Student: The target is a MarR family winged helix-turn-helix transcriptional regulator from Bacillales.

Target sequence: MNPFDKYISTLLNQANTKIHTAVKNKIAPYQLAPEQSLILFVLRLEDGLTQKEIGELLGKDKANIARMAANLEEKGFIRREQDPESRRNLKLYLTPTGSKVYEEAYSVFEEYDALISNRLTPEELKQLKILLLKLMDF

Starting nanobody, numbered sequentially rather than by an antibody scheme: EVQLVESGGGLVQAGGSLRLFCAASGFTLRLMYVAWLRQAPGKRREWVALIDINNSTLYADSVKDRFTISRDNAKNTVSLQMNSLKPEDTAIYFCARVNIGGGPLWGQGTQVTVSS

Predicted complex (target, then binder):
């Protein structure tokens, strides 16, 4: 055990890295990076969001969203339309292929979330969620 | 441009009820985690209730079965129904939203005072 394992920030990073790497590897056959899957996720909840709205939801700037959206459109997972109310904004829509790919990738995420839940009691999981929310509120 | 505004606070007798509202302008609450927190005088801010993007809810033990958080997408609001109020519930109540990749946005807060 290295001397940095006593720090909570190091442990959080190690846990995040392990989970992120596992999800990335499992969803790679669907031609998705984890950040791109978040765009599909929000469109699954509400289709027709603008690139600006998606940036606000994901905490990313417009250029970052536009780059990821162009890649997803090239793969056939979304389509983009000009917003009739704003000539500079594009609305994004899931294609049938994108919706199917999202559902398959989502089951990978559900599988890995269950691995975490199965290691914790319901009380521990509740406390972990509260503690993580506290850490994000600084 | 973007903001959260709390309303519905006030003075109420112990055992009474209040309904707080959190209204968003400049963005939609529909796809966001929204929480109510409170801060009593001389105490740290504590979370009270959470509603996630799927409308699943989580409550602090001190308010469970007395408070109900709900989302109204048509009005772009989240509300907190507070029943069976106790003097210990006296606090400034804040709503906050957390987007998937960013930090929180806070409202200004609304005072709730429960008299015995």
């Amino acid at each position: 055990m290295n001397p940095f394992d006593k720090y909570i920030s190091t442990l959080l990073n190690q846990a995040n890295t392990k989970i992120h790497t596992a999800v990335k590897n499992k969803i790679a056959p669907y031609q998705l990076a984890p950040e791109q899957s978040l765009i599909l996720f929000v469109l699954r909840l509400e289709d027709g969001l603008t690139q600006k709205e998606i940036g606000e939801l994901l905490g990313k700037d417009k250029a970052n969203i536009a780059r990821m959206a162009a890649n997803l459109e090239e793969k056939g997972f979304i389509r983009r339309e000009q917003d009739p109310e704003s000539r500079r904004n594009l609305k994004l829509y899931l294609t049938p292929t994108g919706s199917k790919v999202y559902e398959e990738a989502y089951s990978v995420f559900e599988e890995y979330d269950a691995l975490i839940s199965n290691r914790l009691t319901p009380e521990e999981l509740k406390q972990l969620k509260i503690l993580l929310l506290k850490l994000m509120d600084f | 441009e973007v903001q959260l505004v709390e309303s519905g606070g006030g003075l109420v007798q112990a055992g009474g009820s209040l309904r707080l509202f959190c209204a968003a302008s400049g963005f939609t609450l529909r796809l966001m985690y929204v929480a109510w927190l409170r801060q009593a005088p001389g105490k740290r801010r504590e979370w009270v209730a959470l509603i996630d993007i799927n409308n699943s809810t989580l409550y602090a033990d001190s308010v469970k079965d007395r408070f109900t958080i709900s989302r109204d997408n048509a009005k772009n609001t989240v509300s907190l129904q507070m029943n069976s109020l106790k003097p210990e519930d006296t606090a400034i109540y804040f709503c906050a939203r957390v987007n998937i990749g960013g930090g929180p946005l806070w409202g200004q807060g609304t005072q709730v005072t429960v008299s015995s």

Tutor: Every structure and binding effect discussed here is a computed prediction, not a measurement.

Student: What does Gly101Ala do in the binder's CDR3?

Tutor: Gly101 forms a backbone-to-backbone hydrogen bond with target Leu58. The edit is predicted to be harmful, so the starting design remains the current lead. The mutant cannot be placed reliably on the target; perhaps a side chain hinders the close approach of the two backbones.

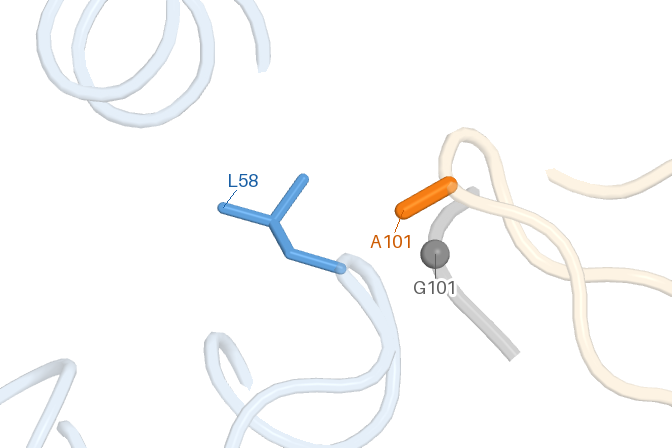
Gly101Ala beside target Leu58, with the old side chain gray, the new one orange and target residues blue. Here and below, any dashes link polar atoms that lie close in one sampled model; some don't hold up in repeat predictions, and the text doesn't count them.

Student: How about Leu31Pro/Ile53Pro?

Tutor: Leu31 in CDR1 rests against target Leu45 and Leu57, and Ile53 in CDR2 against target Phe41. Computed binding goes down, and no dependable binding position emerges. Prolines could remove hydrophobic contact and distort the loops, but the two effects cannot be separated.

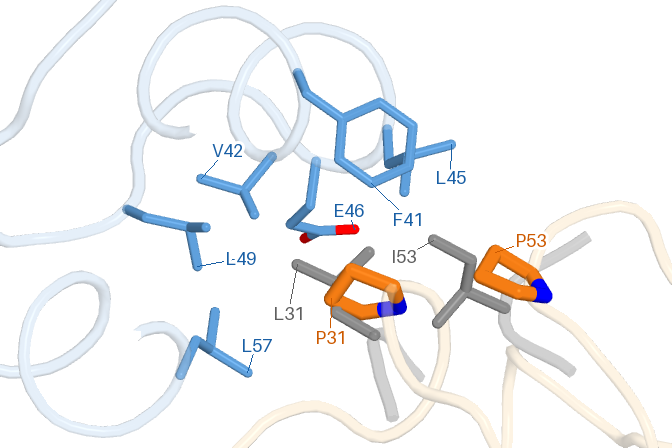
Leu31Pro/Ile53Pro with target Phe41, Leu45 and Leu57.

Student: And Leu31Phe/Tyr59Phe?

Tutor: Leu31 touches those two target leucines, while Tyr59 in CDR2 only grazes target Lys126. This mutant is predicted to bind worse. Its placement is uncertain, so a ring too bulky for position 31 is only one possibility, alongside the lost tyrosine hydroxyl.

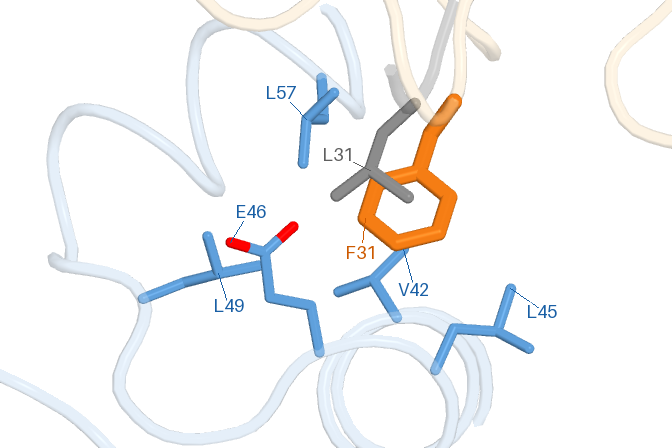
Leu31Phe among target Leu45, Leu49 and Leu57.

Student: What happens with Asn99Tyr?

Tutor: Asn99 in CDR3 hydrogen-bonds to the backbone of target Glu56 and leans on target Leu57. The edit is expected to reduce affinity. The new contacts are unclear, but tyrosine is probably too long to reproduce the small amide's bond.

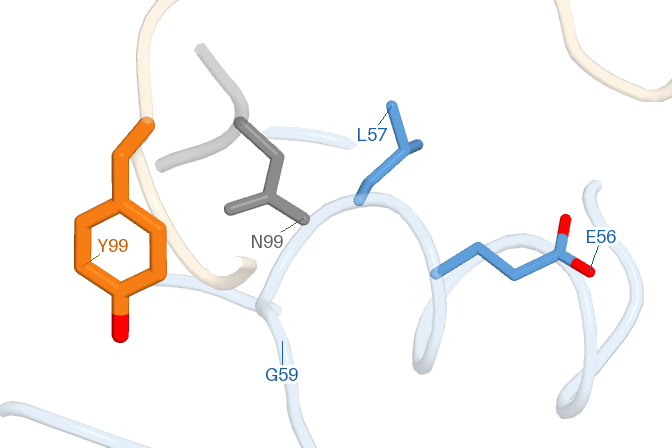
Asn99Tyr, overlaid on the earlier design's pose, near target Glu56, Leu57 and Gly59.

Student: What about Asn54Phe/Pro104Leu?

Tutor: Asn54 in CDR2 has no consistent partner, and Pro104 in CDR3 brushes target Met136 and Asp137. The pair is predicted to be helpful and becomes the current lead. Phe54 settles against target Phe41 and Leu45, Leu104 meets target Asp137 and Phe138, and binder Arg30 gains a salt bridge to target Glu53. Covering more hydrophobic surface is a plausible reason, though neither edit can take the credit alone.

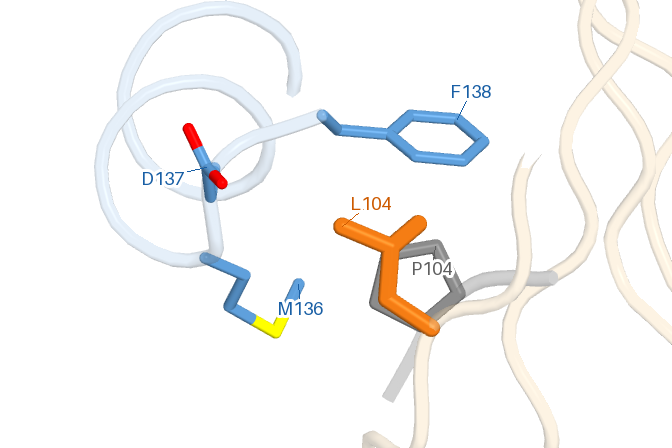
Pro104Leu with target Met136, Asp137 and Phe138.

Student: How does Asn99Tyr fare on this background?

Tutor: Asn99 still holds the target's Glu56 backbone and touches its Leu57. Here the edit is predicted to be severely damaging, leaving no trustworthy arrangement of the complex. The added contacts elsewhere apparently cannot compensate.

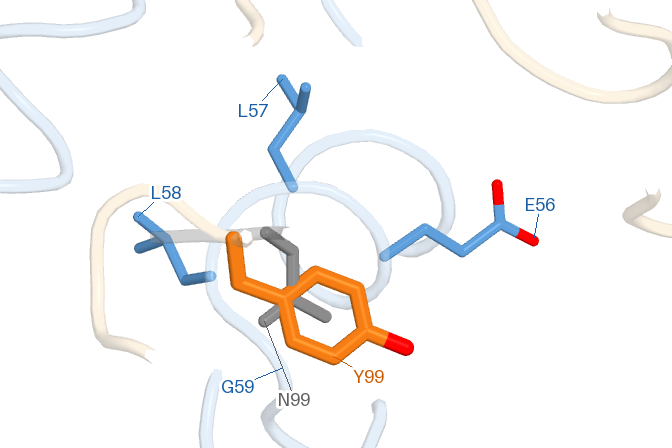
Asn99Tyr alongside target Glu56 through Gly59.

Student: What does Leu58Ile do in the binder's CDR2?

Tutor: Binder Leu58 lies against target Lys126. The swap is predicted to be harmless but offers no clear gain, so it is not kept. Isoleucine touches target Lys129 and Ile130 instead, suggesting that this helix accepts either aliphatic shape.

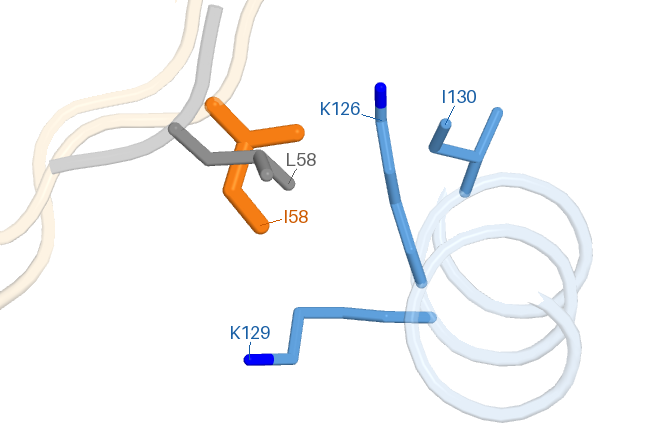
Binder Leu58Ile with target Lys126, Lys129 and Ile130.

Student: And Arg30Tyr/Leu58Val?

Tutor: Arg30 in CDR1 forms salt bridges with target Glu46 and Glu53, and binder Leu58 contacts target Lys126. Computed binding goes down sharply, and the mutant's position is unresolved. Losing a positive charge beside two glutamates is a reasonable suspect, but the shorter valine may contribute.

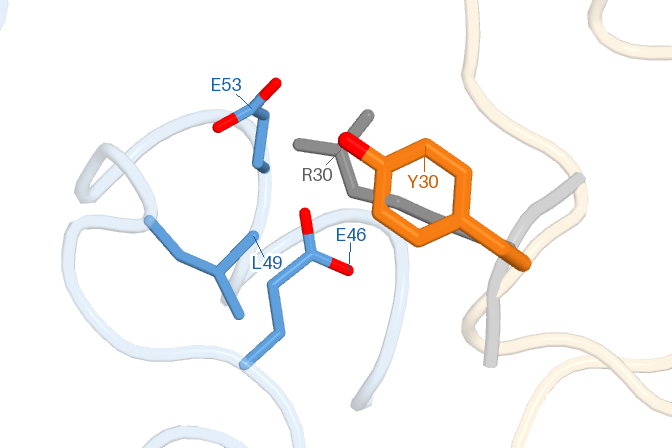
Arg30Tyr, overlaid on the earlier design's pose, near target Glu46, Leu49 and Glu53.

Student: What comes of Gly101Met?

Tutor: Gly101 has its backbone hydrogen bond to target Leu58. The mutant is predicted to bind worse. Methionine rests on that leucine, but the bond disappears. As with alanine, the loop may need a conformation that glycine adopts more easily.

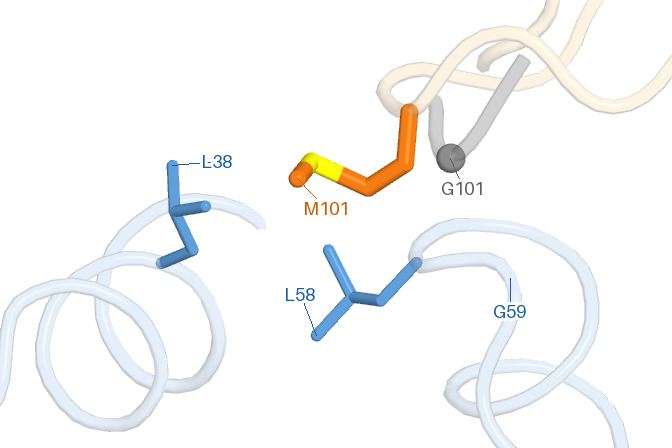
Gly101Met with target Leu38, Leu58 and Gly59.

Student: How about Thr28Arg/Met32Tyr in CDR1?

Tutor: Thr28 makes no lasting contact, while Met32 lies against target Glu56 and Leu57. Together the edits are expected to enhance affinity, and both are carried forward. Arg28 forms salt bridges with target Glu46 and Glu53, and Tyr32 stays on target Leu57. Binder Arg30 gives up its Glu53 bridge and its packing against Glu46.

Binder Leu31 also reaches target Leu49, and framework Trp47 reaches target Lys134, although binder Lys64 approaches the similarly charged target Lys126. A second arginine at the acidic patch may explain the gain, but the tyrosine could matter too.

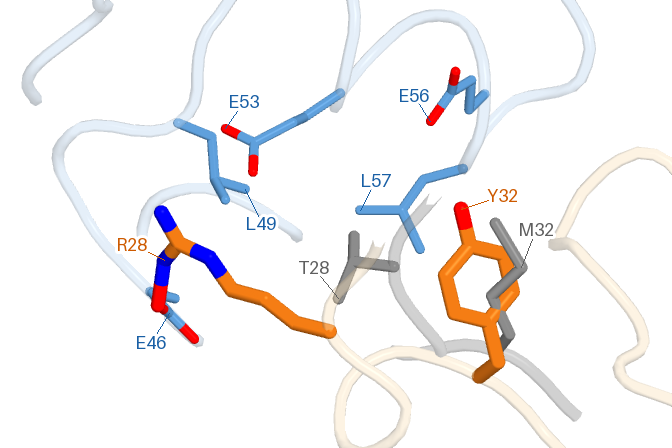
Thr28Arg/Met32Tyr with target Glu46, Glu53, Glu56 and Leu57.

Student: What does Gly103Gln change?

Tutor: Gly103 in CDR3 has no regular contact with the target. Computed binding goes up, making this mutant the current lead. Gln103 only skims target Gly59, while binder Leu104 gains contact with target Met136. The glutamine's own contact explains little, so the effect may come through loop shape.

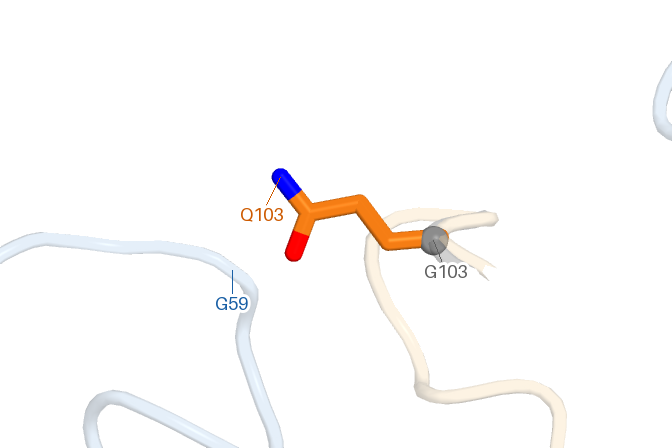
Gly103Gln near target Gly59.

Student: And Asn99Arg?

Tutor: Asn99 retains its hydrogen bond to the target's Glu56 backbone and its contact with Leu57. The edit is predicted to be very harmful. Arginine lies against target Leu57 and Gly59 without that bond, and binder Ile100 loses target Phe41. Together with tyrosine, this suggests a site suited to a short, precisely placed polar group.

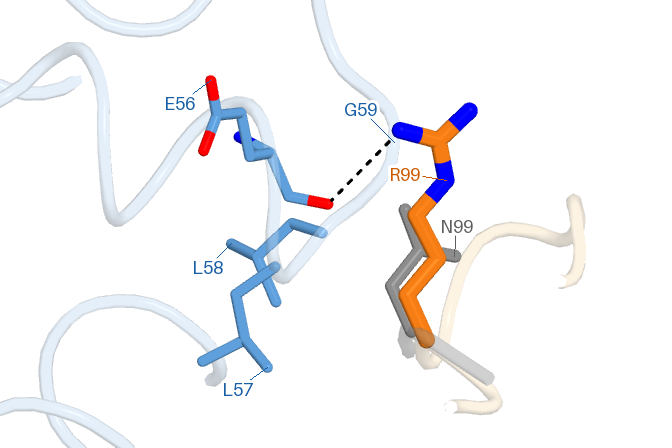
Asn99Arg alongside target Glu56 through Gly59.

Student: What about Leu31Ser/Gly101Arg?

Tutor: Leu31 now sits against target Leu49 and Leu57, and Gly101 lightly touches target Leu57 and Leu58. This mutant is predicted to bind far worse. Ser31 keeps only Leu57. Arg101 contacts target Leu58 and Gly59 and bridges to target Glu35, but sits near the positive target Lys60.

Binder Arg28 and Arg30 each lose a salt bridge, and Leu104 loses target Met136. Either edit might unsettle the interface, and the new salt bridge evidently does not offset that.

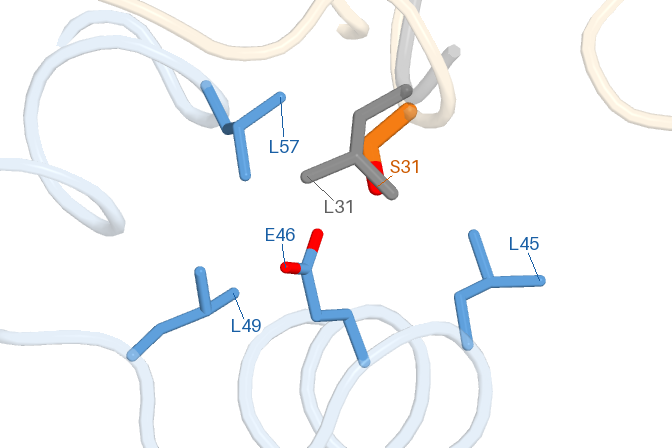
Leu31Ser among target Leu45, Leu49 and Leu57.

Student: How does Arg28Phe/Val98Asp do?

Tutor: Arg28 pairs with target Glu46 and Glu53, while Val98 in CDR3 just reaches target Met136. The combination is expected to reduce affinity greatly, and it yields no reliable complex. Phenylalanine cannot form those salt bridges, and aspartate puts a charge near hydrophobic surface; either could be responsible.

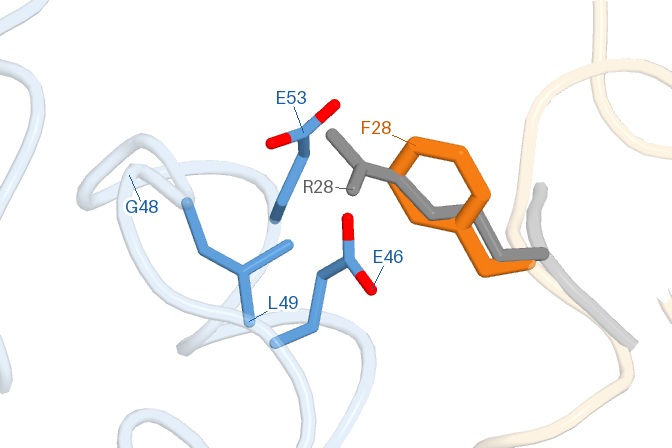
Arg28Phe with target Glu46, Leu49 and Glu53.

Student: And Ile53Val?

Tutor: Ile53 rests on target Phe41. Computed binding stays about level, and the current lead is unchanged. Valine touches target Leu45 instead, so one hydrophobic contact seems to replace another.

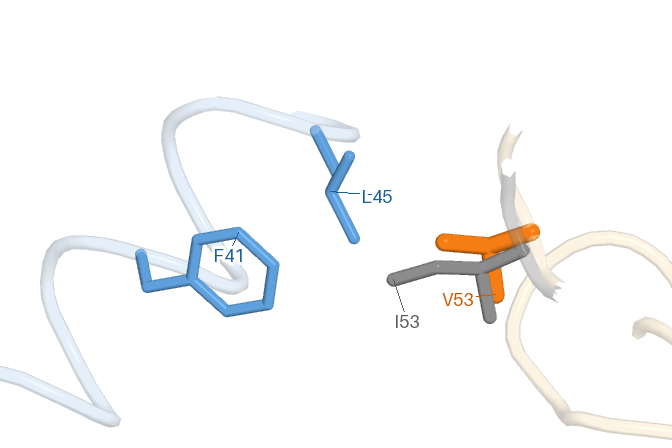
Ile53Val beside target Phe41 and Leu45.

Student: What does Val98Leu do?

Tutor: Val98 has only that glancing contact with target Met136. Leucine is predicted to be tolerated, without enough change to be adopted. It reaches target Phe138 while binder Leu104 loses Met136, which looks like an even trade.

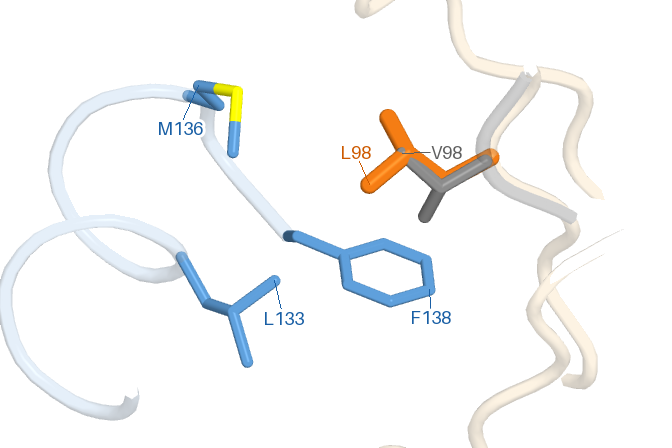
Val98Leu with target Leu133, Met136 and Phe138.

Student: What about Val98Leu/Gln103Pro?

Tutor: Val98 and Gln103 graze target Met136 and Gly59, respectively. The pair is predicted to be highly damaging. Leu98 scarcely reaches target Leu133, Pro103 has no stable partner, and binder Ile100 loses target Phe41. Since Val98Leu alone is neutral, the likely cause is proline constraining CDR3, by itself or in combination with the leucine.

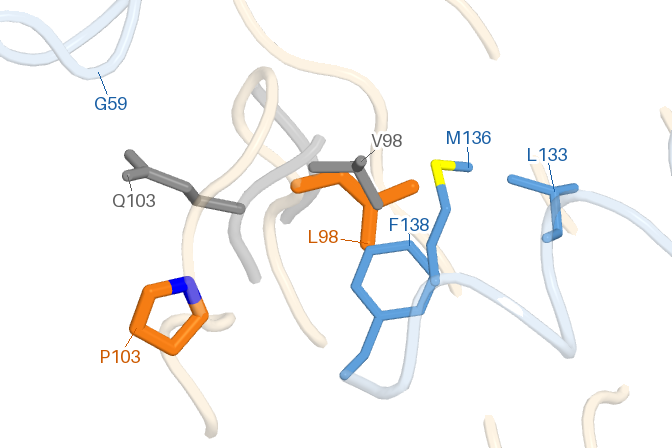
Val98Leu/Gln103Pro with target Gly59, Leu133, Met136 and Phe138.

Student: How does Ile100Tyr fare?

Tutor: Ile100 in CDR3 nestles against target Leu38, Phe41 and Leu58, and its backbone hydrogen-bonds to that of target Leu57. The edit is predicted to be advantageous and is kept. Tyrosine preserves the bond and the Phe41 and Leu58 contacts, exchanging Leu38 for packing against Leu57. Binder Leu31 also regains target Leu45. A broad ring probably covers this hydrophobic surface well without disturbing the backbone pairing.

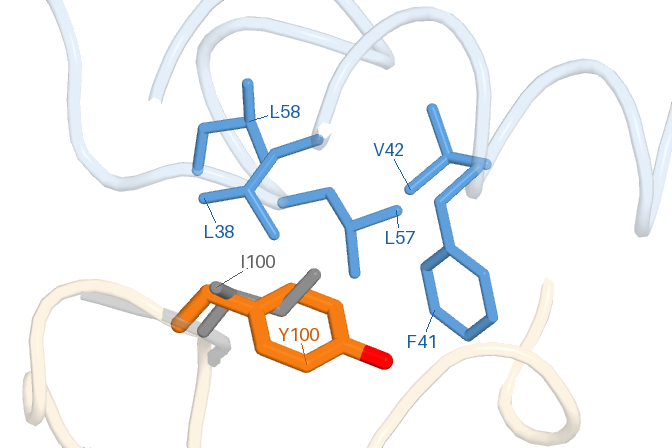
Ile100Tyr among target Leu38, Phe41, Leu57 and Leu58.

Student: Which design is best overall?

Tutor: The one carrying Thr28Arg/Met32Tyr/Asn54Phe/Ile100Tyr/Gly103Gln/Pro104Leu. It is predicted to bind far better than the start, with a confidently modelled interface.

Its sequence: EVQLVESGGGLVQAGGSLRLFCAASGFRLRLYYVAWLRQAPGKRREWVALIDIFNSTLYADSVKDRFTISRDNAKNTVSLQMNSLKPEDTAIYFCARVNYGGQLLWGQGTQVTVSS

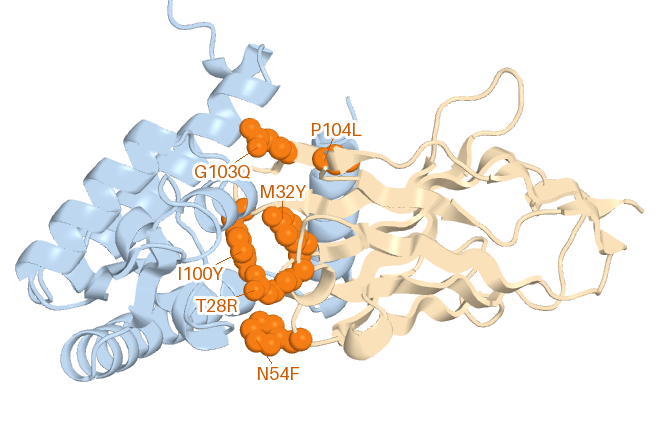
The whole final complex, with the target pale blue, the binder pale orange and side chains that differ from the start as orange spheres.

Student: What does this target want from a binder?

Tutor: The predictions favor hydrophobic cover for the target's Phe41, Leu45, Leu57 and Leu58, supplied by binder Leu31, isoleucine or valine at 53, and aromatic rings at 32, 54 and 100. Of those rings, only Tyr100 is assessed alone. They also favor arginines at binder positions 28 and 30 facing the target's Glu46 and Glu53 patch, and hydrogen bonds from binder Asn99 and the backbone at 100 to the target's backbone at Glu56 and Leu57.

Toward the target's C-terminus, they favor leucine or isoleucine at binder position 58 and leucine at 104, supported by binder Trp47, Leu50 and Trp106. In CDR3, they prefer glycine at 101 and glutamine at 103.

They disfavor long replacements for Asn99 and added side chains at 101. On the less direct evidence of paired edits, they also argue against replacing Leu31, removing either CDR1 arginine, placing a negative charge at 98, or introducing prolines into the binding loops.